A nanobody against a bacterial ESAT-6-like protein, one mutation at a time

The starting design is a nanobody that lies across the helices of its target, a bacterial ESAT-6-like protein. All structures and binding effects described here are predictions, and nothing has been measured.

Target sequence: MNMDDVHREMLQFRAALLDFNTHLGEALNNLETQHAEIAPHWKDEARQHYDEQWTQLHEIARRYVNQESVTHVEFLNSKLDALDRYLHGG

Starting nanobody: QVQLQESGGGLVQAGGSLRLSCTTSGRITRVNLYSWFRQAPGEEREFVGAIQRFSDNPDYADSVKGRFTISRDNAKNTFYLQMNSLKTEDTAVYYCAAIAYDRDYPGSYDLYWGQGTQVTVSS

Computed backbone of the complex, before any changes:
């Protein structure tokens, strides 16, 4: 695998990552809506344990979608720029 | 061709407030994530906060939680950063960024940046 092949594969990965991040955000929005619809109708002790697990999952997923996804794409962009300069002398 | 444009920067005294705006150009037809970053002289760029297009759950850096608020107006293709209780350490160039779909480049989302707007907080 030469560096032109590496560059092409990194571009494909970046496109896939952007697509994945977008769909994850949309799915998370749907889960938030469904979670909110349950709240007024389920109020026992099992619901409390469910909410604790949901809160942990939700915070991790929302932080990834809102924050880490951008920094991951920017990191890839910086490496793609460096590789492009190597391949094209410039 | 500018794809994102910040406005609203300026000089403000510590304890004051400022509202930044970021407007997307007509080529940007679907924004998935709106975000704000900042960079102070001699430092690395740092995350300030972000909000997804249809979410009510914005995220913020710890250093600005409780003082800054992000909102958006999808009909105007604009998102905002309301900065309250400003401190001198908030002095930086503020950049808006978006993960968005470009009309002229179908099938691909990309990361777009604004040019930056200076915020200076004096003591």
């Amino acid at each position: 695998m030469n560096m032109d092949d590496v560059h092409r594969e990194m571009l494909q990965f970046r496109a896939a990552l952007l697509d994945f991040n977008t769909h994850l955000g949309e799915a998370l929005n749907n889960l938030e809506t469904q979670h909110a619809e349950i709240a007024p109708h389920w109020k026992d002790e099992a619901r409390q344990h469910y909410d604790e697990q949901w809160t942990q999952l939700h915070e991790i997923a929302r932080r990834y979608v809102n924050q880490e996804s951008v920094t991951h794409v920017e990191f890839l962009n910086s490496k793609l720029d460096a590789l492009d300069r190597y391949l094209h002398g410039g | 061709q500018v794809q994102l444009q910040e406005s609203g920067g300026g000089l403000v005294q510590a304890g004051g407030s400022l509202r930044l705006s970021c407007t997307t150009s007509g080529r940007i037809t679907r924004v998935n994530l709106y975000s704000w970053f900042r960079q102070a002289p001699g430092e690395e760029r740092e995350f300030v906060g972000a909000i997804q297009r249809f979410s009510d759950n914005p995220d913020y850096a710890d250093s600005v939680k409780g003082r800054f608020t992000i909102s958006r107006d999808n009909a105007k293709n604009t998102f905002y950063l309301q900065m309250n209780s400003l401190k001198t350490e908030d002095t930086a160039v503020y950049y808006c960024a978006a993960i968005a779909y470009d009309r002229d480049y179908p099938g691909s989302y990309d990361l777009y940046w604004g040019q930056g707007t200076q915020v200076t907080v004096s003591s």

Residues are numbered sequentially along each chain, not by an antibody scheme. In the binder's CDR1 loop, Asn32 rests on target Thr22 and Leu33 on target Asn66. CDR2 reaches the target's Gly25, Glu32, Arg62 and Asn66, while CDR3 covers its Arg14, Leu18, Thr22 and a patch around Val70. The framework joins in too, with Phe37 and Phe47 against target Val70 and Gln67, and Arg45 and Trp113 engaging target Glu74.

1. What does L111H do to the CDR3 leucine that lies against target Val70, Val73 and Glu74? Predicted binding is weaker than for the starting design. The mutant has no reliably modelled position, so its contacts are unknown, but polar histidine is plausibly a poor partner for the valines.

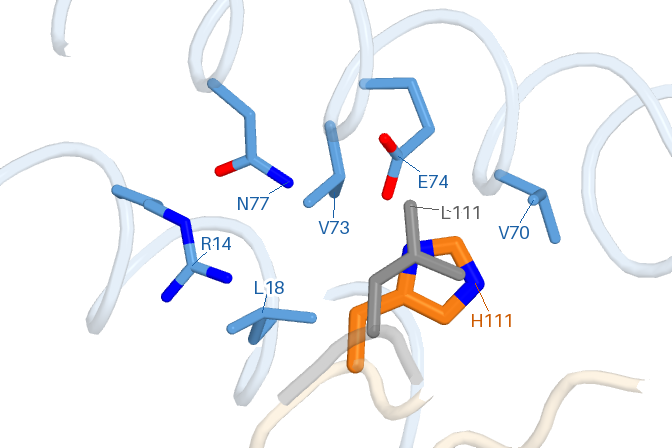
L111H near target Val70, Val73 and Glu74, with the old side chain in gray, the new one in orange and target residues in blue. Only one of the repeated predictions is pictured each time, with dashes for its possible hydrogen bonds; some don't hold up in repeat predictions, and the text doesn't count them.

2. How does D110F fare, given that Asp110 in CDR3 forms a salt bridge with target Arg14? Predicted binding is essentially unchanged, and the mutation is not kept. The phenylalanine only grazes target Leu18, which suggests that the lost salt bridge adds little overall.

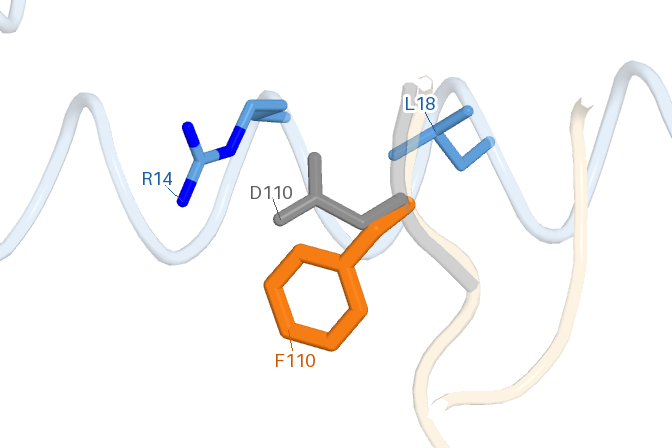
D110F beside target Arg14 and Leu18.

3. What happens with N57T, at a CDR2 asparagine that hydrogen-bonds to target Glu32? Predicted affinity stays about level. Threonine finds no lasting contact, and binder Trp113 also loses its hydrogen bond to target Glu74, so neither bond seems decisive.

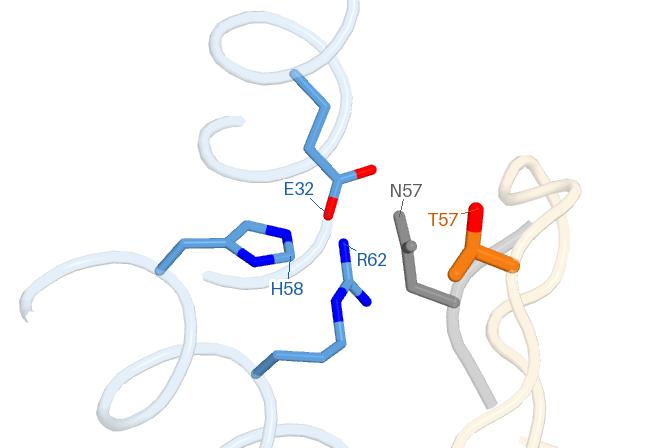
N57T with target Glu32, His58 and Arg62.

4. Does D110Y matter, putting tyrosine in place of the aspartate paired with target Arg14? The calculation shows no clear preference. Like phenylalanine, tyrosine merely brushes target Leu18, and its hydroxyl apparently adds nothing useful.

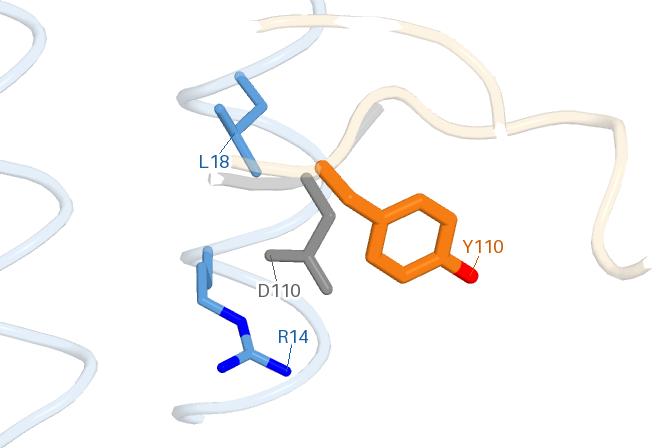
D110Y alongside target Arg14 and Leu18.

5. What about L111D, which places a charge where leucine meets target Val70, Val73 and Glu74? Predicted affinity falls. The aspartate gains a salt bridge to target Arg14 and a hydrogen bond to target Asn77, but it sits near the negative charge of Glu74. Repulsion and lost hydrophobic packing probably outweigh the new bonds.

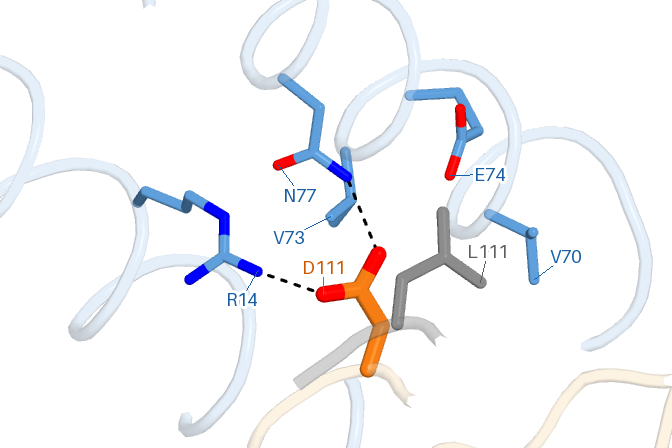
L111D among target Arg14, Val70, Val73, Glu74 and Asn77.

6. What comes of A50T, which enlarges the CDR2 alanine resting against target Asn66? It is predicted to weaken binding. No dependable placement emerges for this mutant, though a branched side chain may crowd a space that suits a methyl group.

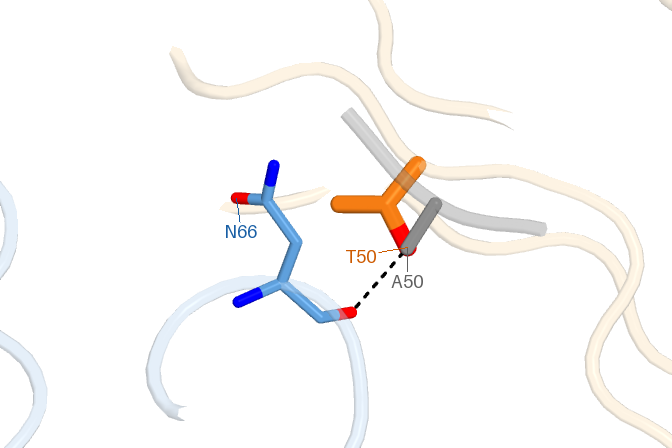
A50T next to target Asn66.

7. How does L33Y affect the CDR1 position where leucine touches target Asn66? Predicted binding is reduced. The modelled complex is too uncertain to show why, but a long, flat tyrosine may not fit where a branched leucine does.

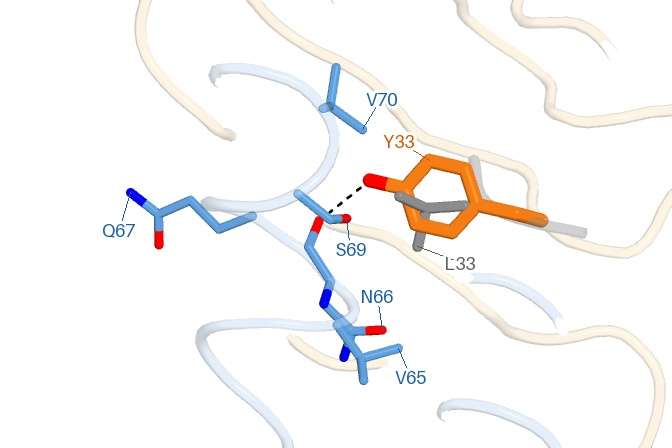
L33Y near target Val65, Asn66, Gln67, Ser69 and Val70.

8. And L33H, with a smaller ring replacing that leucine against target Asn66? This mutant is also disfavored by the calculation. Histidine keeps the contact and hydrogen-bonds to the backbone of target Val65 and Asn66. Those bonds may not repay the cost of taking a polar ring out of water.

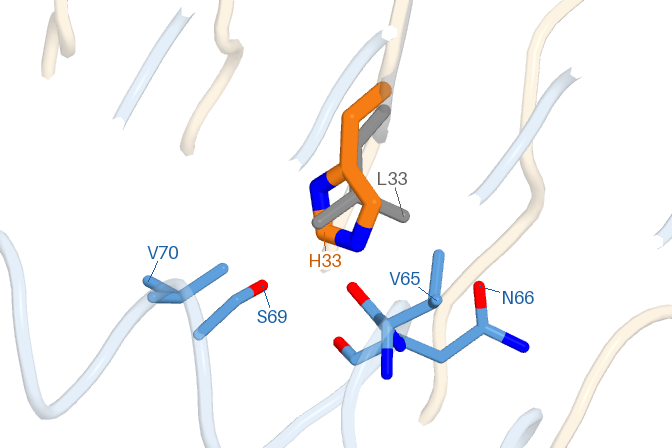
L33H with target Val65, Asn66, Ser69 and Val70.

9. What follows when A50Q swaps the alanine on target Asn66 for a long, flexible amide? Predicted affinity falls sharply. The new contacts cannot be assigned with confidence. Together with the threonine result, though, this suggests there is little spare room here.

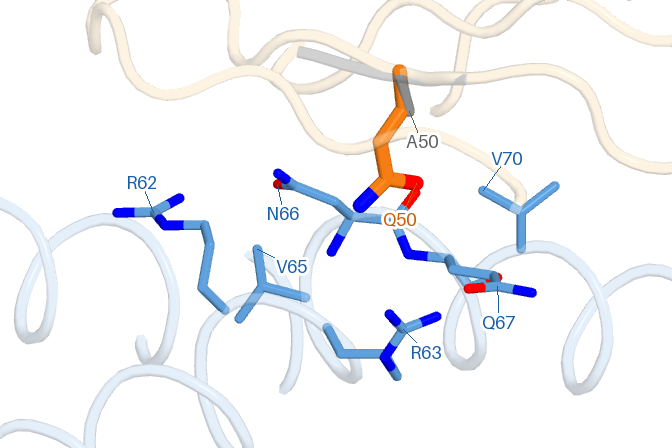
A50Q laid onto the earlier design's pose, with target residues including Arg62, Asn66 and Gln67.

10. Does F54L make a difference, at a CDR2 phenylalanine that only skims target Asn29? Predicted binding is about the same. Leucine makes equally slight contact, so the aromatic ring appears dispensable.

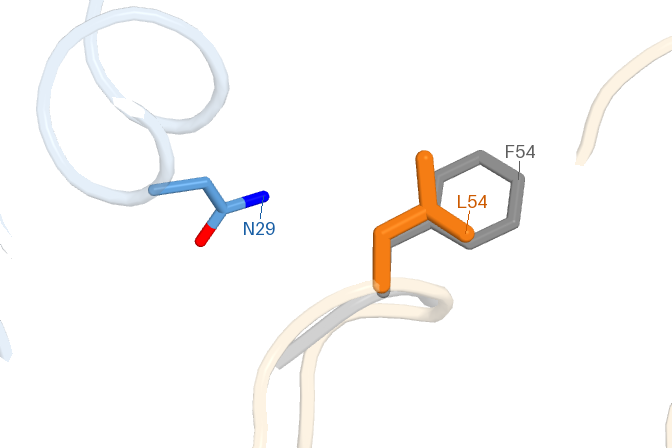
F54L beside target Asn29.

11. What if L33F replaces the leucine on target Asn66 with a wholly nonpolar ring? Predicted binding is weaker. Phenylalanine leans on target Val70 instead, and binder Gln52 loses its hydrogen bond to target Arg62. Shape, as well as hydrophobicity, seems to matter at this position.

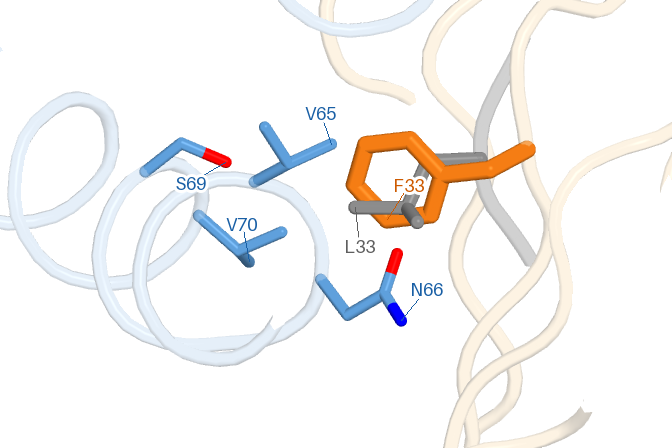
L33F shown with target Val65, Asn66, Ser69 and Val70.

12. What is the effect of F54V, trimming the side chain that brushes target Asn29? Predicted affinity hardly moves. Valine has the same glancing contact, as one might expect of a tolerant position at the rim of the interface.

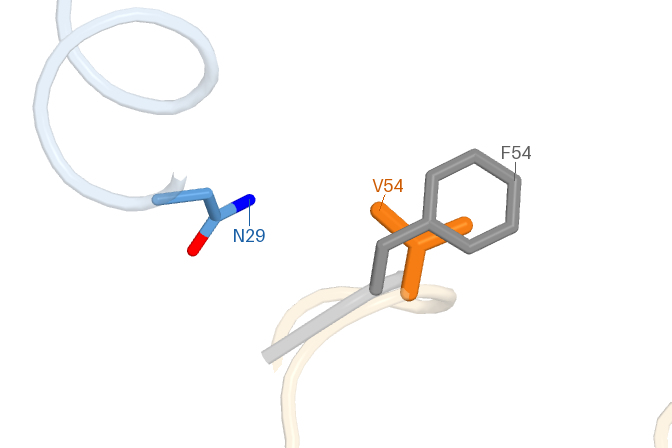
F54V next to target Asn29.

13. How does L33N do, exchanging the leucine against target Asn66 for a polar residue of similar size? The calculation disfavors it, and gives no trustworthy geometry to inspect. Taken with the ring substitutions, the result points to a preference for leucine's combination of aliphatic surface and branched shape.

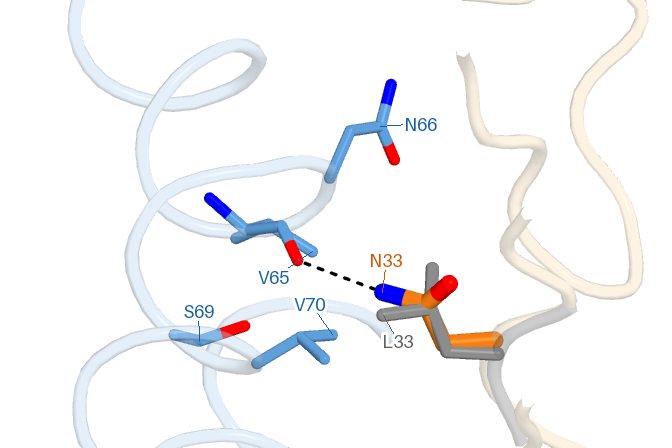
L33N alongside target Val65, Asn66, Ser69 and Val70.

14. What does N57S change by shortening the asparagine bonded to target Glu32? Predicted binding is effectively unchanged, so the starting design is still the best design so far. The Glu32 bond goes, and the serine's backbone hydrogen-bonds to target Asn66. Small polar residues appear roughly interchangeable here.

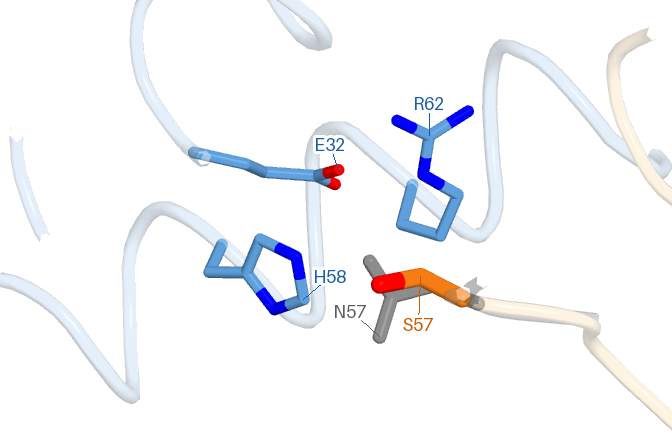
N57S near target Glu32, His58 and Arg62.

15. What happens when N57F puts an aromatic ring in place of that hydrogen-bond partner of target Glu32? Predicted binding is improved, and this mutant becomes the best design so far. Phenylalanine lies against target Glu32, His58 and Arg62, while its backbone hydrogen-bonds to target Asn66. Serine makes that backbone bond without benefit, so the packing is the likelier cause. Even charged residues offer stretches of carbon for a ring to rest on.

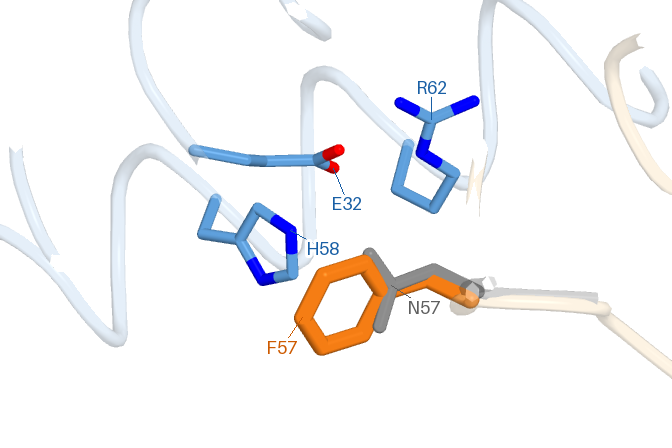
N57F with target Glu32, His58 and Arg62.

16. With N57F in place, how does Y109K fare at the CDR3 tyrosine resting on target Thr22? Predicted affinity falls, and the mutation is dropped. Lysine holds no consistent contact. Elsewhere, binder Ile99 gains contact with target Val70, and binder Tyr101 with target Leu18 and the Ala15 backbone. However, binder Asn32 leaves target Thr22, and binder Phe57 comes away from target His58 and Arg62. Losing the packing at position 109 may let the whole nanobody shift.

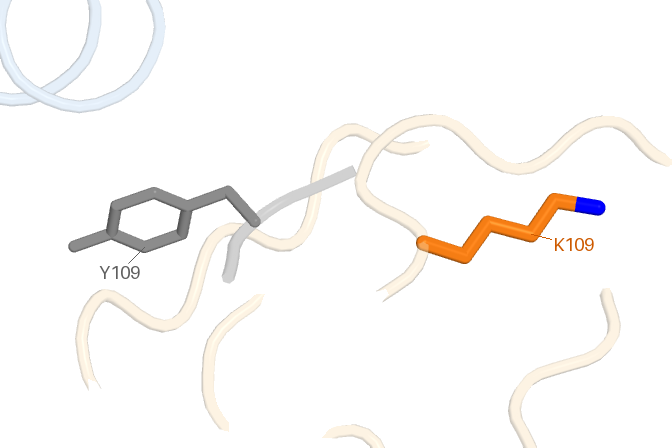
Y109K, with the previous binder laid onto the mutant's pose.

17. What does Q52R do in CDR2, where glutamine touches target Gly25 and hydrogen-bonds to its backbone and to target Arg62? It is predicted to strengthen binding, making Q52R/N57F the best design so far. Arginine runs along target Gly25, Leu28 and Val65, hydrogen-bonds to target Asn29 and Asn66, and forms a salt bridge with target Glu32. Binder Asp59 now pairs with target Arg62, and binder Asn32 bonds to the backbone of target Thr22. A long carbon chain with a positive tip probably suits this partly nonpolar, partly acidic site.

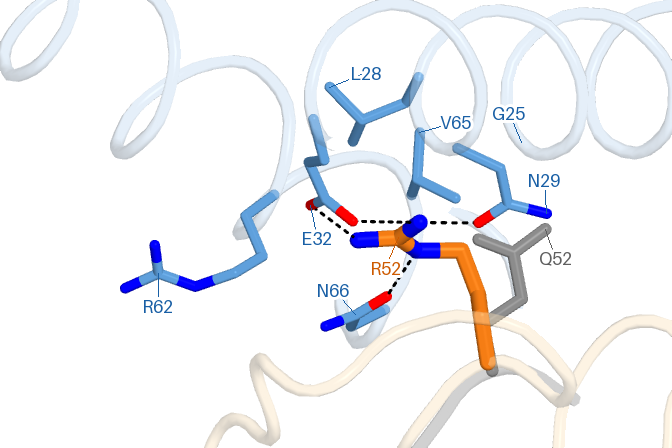
Q52R among target Gly25, Leu28, Asn29, Glu32, Arg62, Val65 and Asn66.

18. What about S55Y, at a CDR2 serine that hydrogen-bonds to target Glu32 in this design? Predicted binding is greatly reduced, so serine stays. Tyrosine presses against Glu32 in place of the bond, and binder Phe57 loses its own contact there. Binder Arg52 leaves target Gly25 and binder Asn32 loses its bond to target Thr22, although the backbone of binder Pro58 gains one to target Arg62. The bulky ring likely disturbs its neighbors' fit.

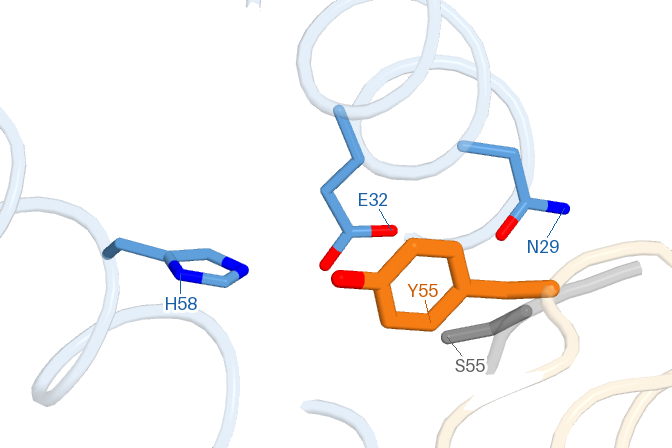
S55Y beside target Asn29, Glu32 and His58.

19. How does Y109P compare, with proline replacing the tyrosine on target Thr22? Predicted affinity rises over that of Q52R/N57F, and the mutation is kept. Proline sits against both Leu18 and Thr22 of the target. Its compact ring supplies packing that lysine does not, and it may also stiffen CDR3 in a suitable shape.

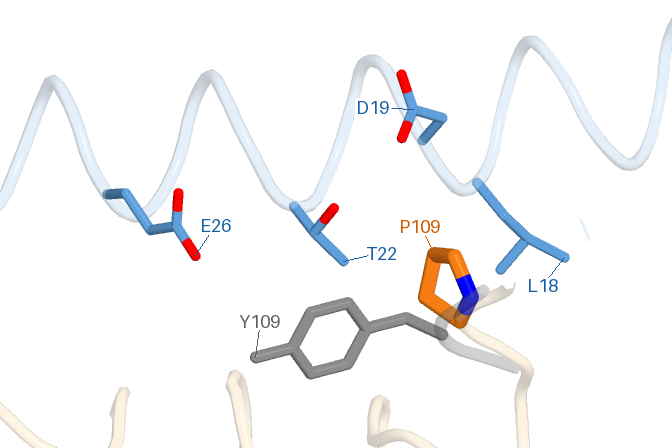
Y109P near target Leu18, Asp19, Thr22 and Glu26.

The best design overall is Q52R/N57F/Y109P. Its predicted binding is much stronger than that of the starting design, and its interface is modelled with confidence.

Final nanobody: QVQLQESGGGLVQAGGSLRLSCTTSGRITRVNLYSWFRQAPGEEREFVGAIRRFSDFPDYADSVKGRFTISRDNAKNTFYLQMNSLKTEDTAVYYCAAIAYDRDYPGSPDLYWGQGTQVTVSS

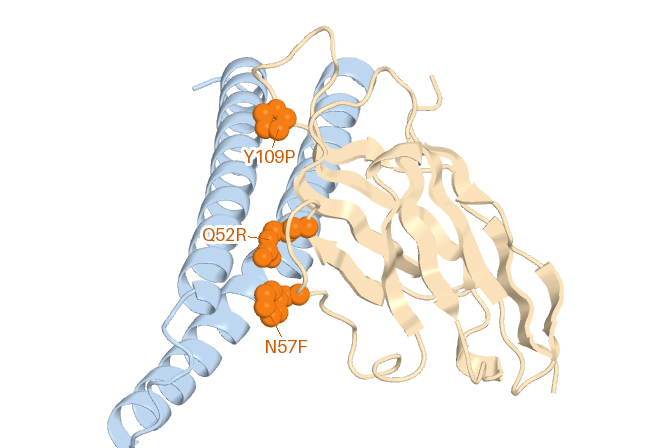
The whole final complex, with the target in pale blue, the binder in pale orange and the side chains that differ from the start as orange spheres.

What does this target want from a binder? In CDR2, the predictions favor arginine at 52, reaching past target Leu28 and Val65 to Glu32, and phenylalanine at 57, against target Glu32, His58 and Arg62. Beside these large residues they favor small ones: alanine at 50 against target Asn66, and serine at 55 bonded to target Glu32. The other loops do best with nonpolar side chains of suitable shape: leucine at 33 on target Asn66, proline at 109 on target Leu18 and Thr22, and leucine at 111 on target Val70 and Val73. Binder positions 54 and 110 tolerate the replacements tried.

The predictions argue most strongly against added bulk at binder positions 50 and 55. They also disfavor aromatic or polar residues at 33, lysine at 109, and polar or charged residues at 111. At 33 and 111, even new hydrogen bonds are not predicted to make up for losing a well-fitted leucine.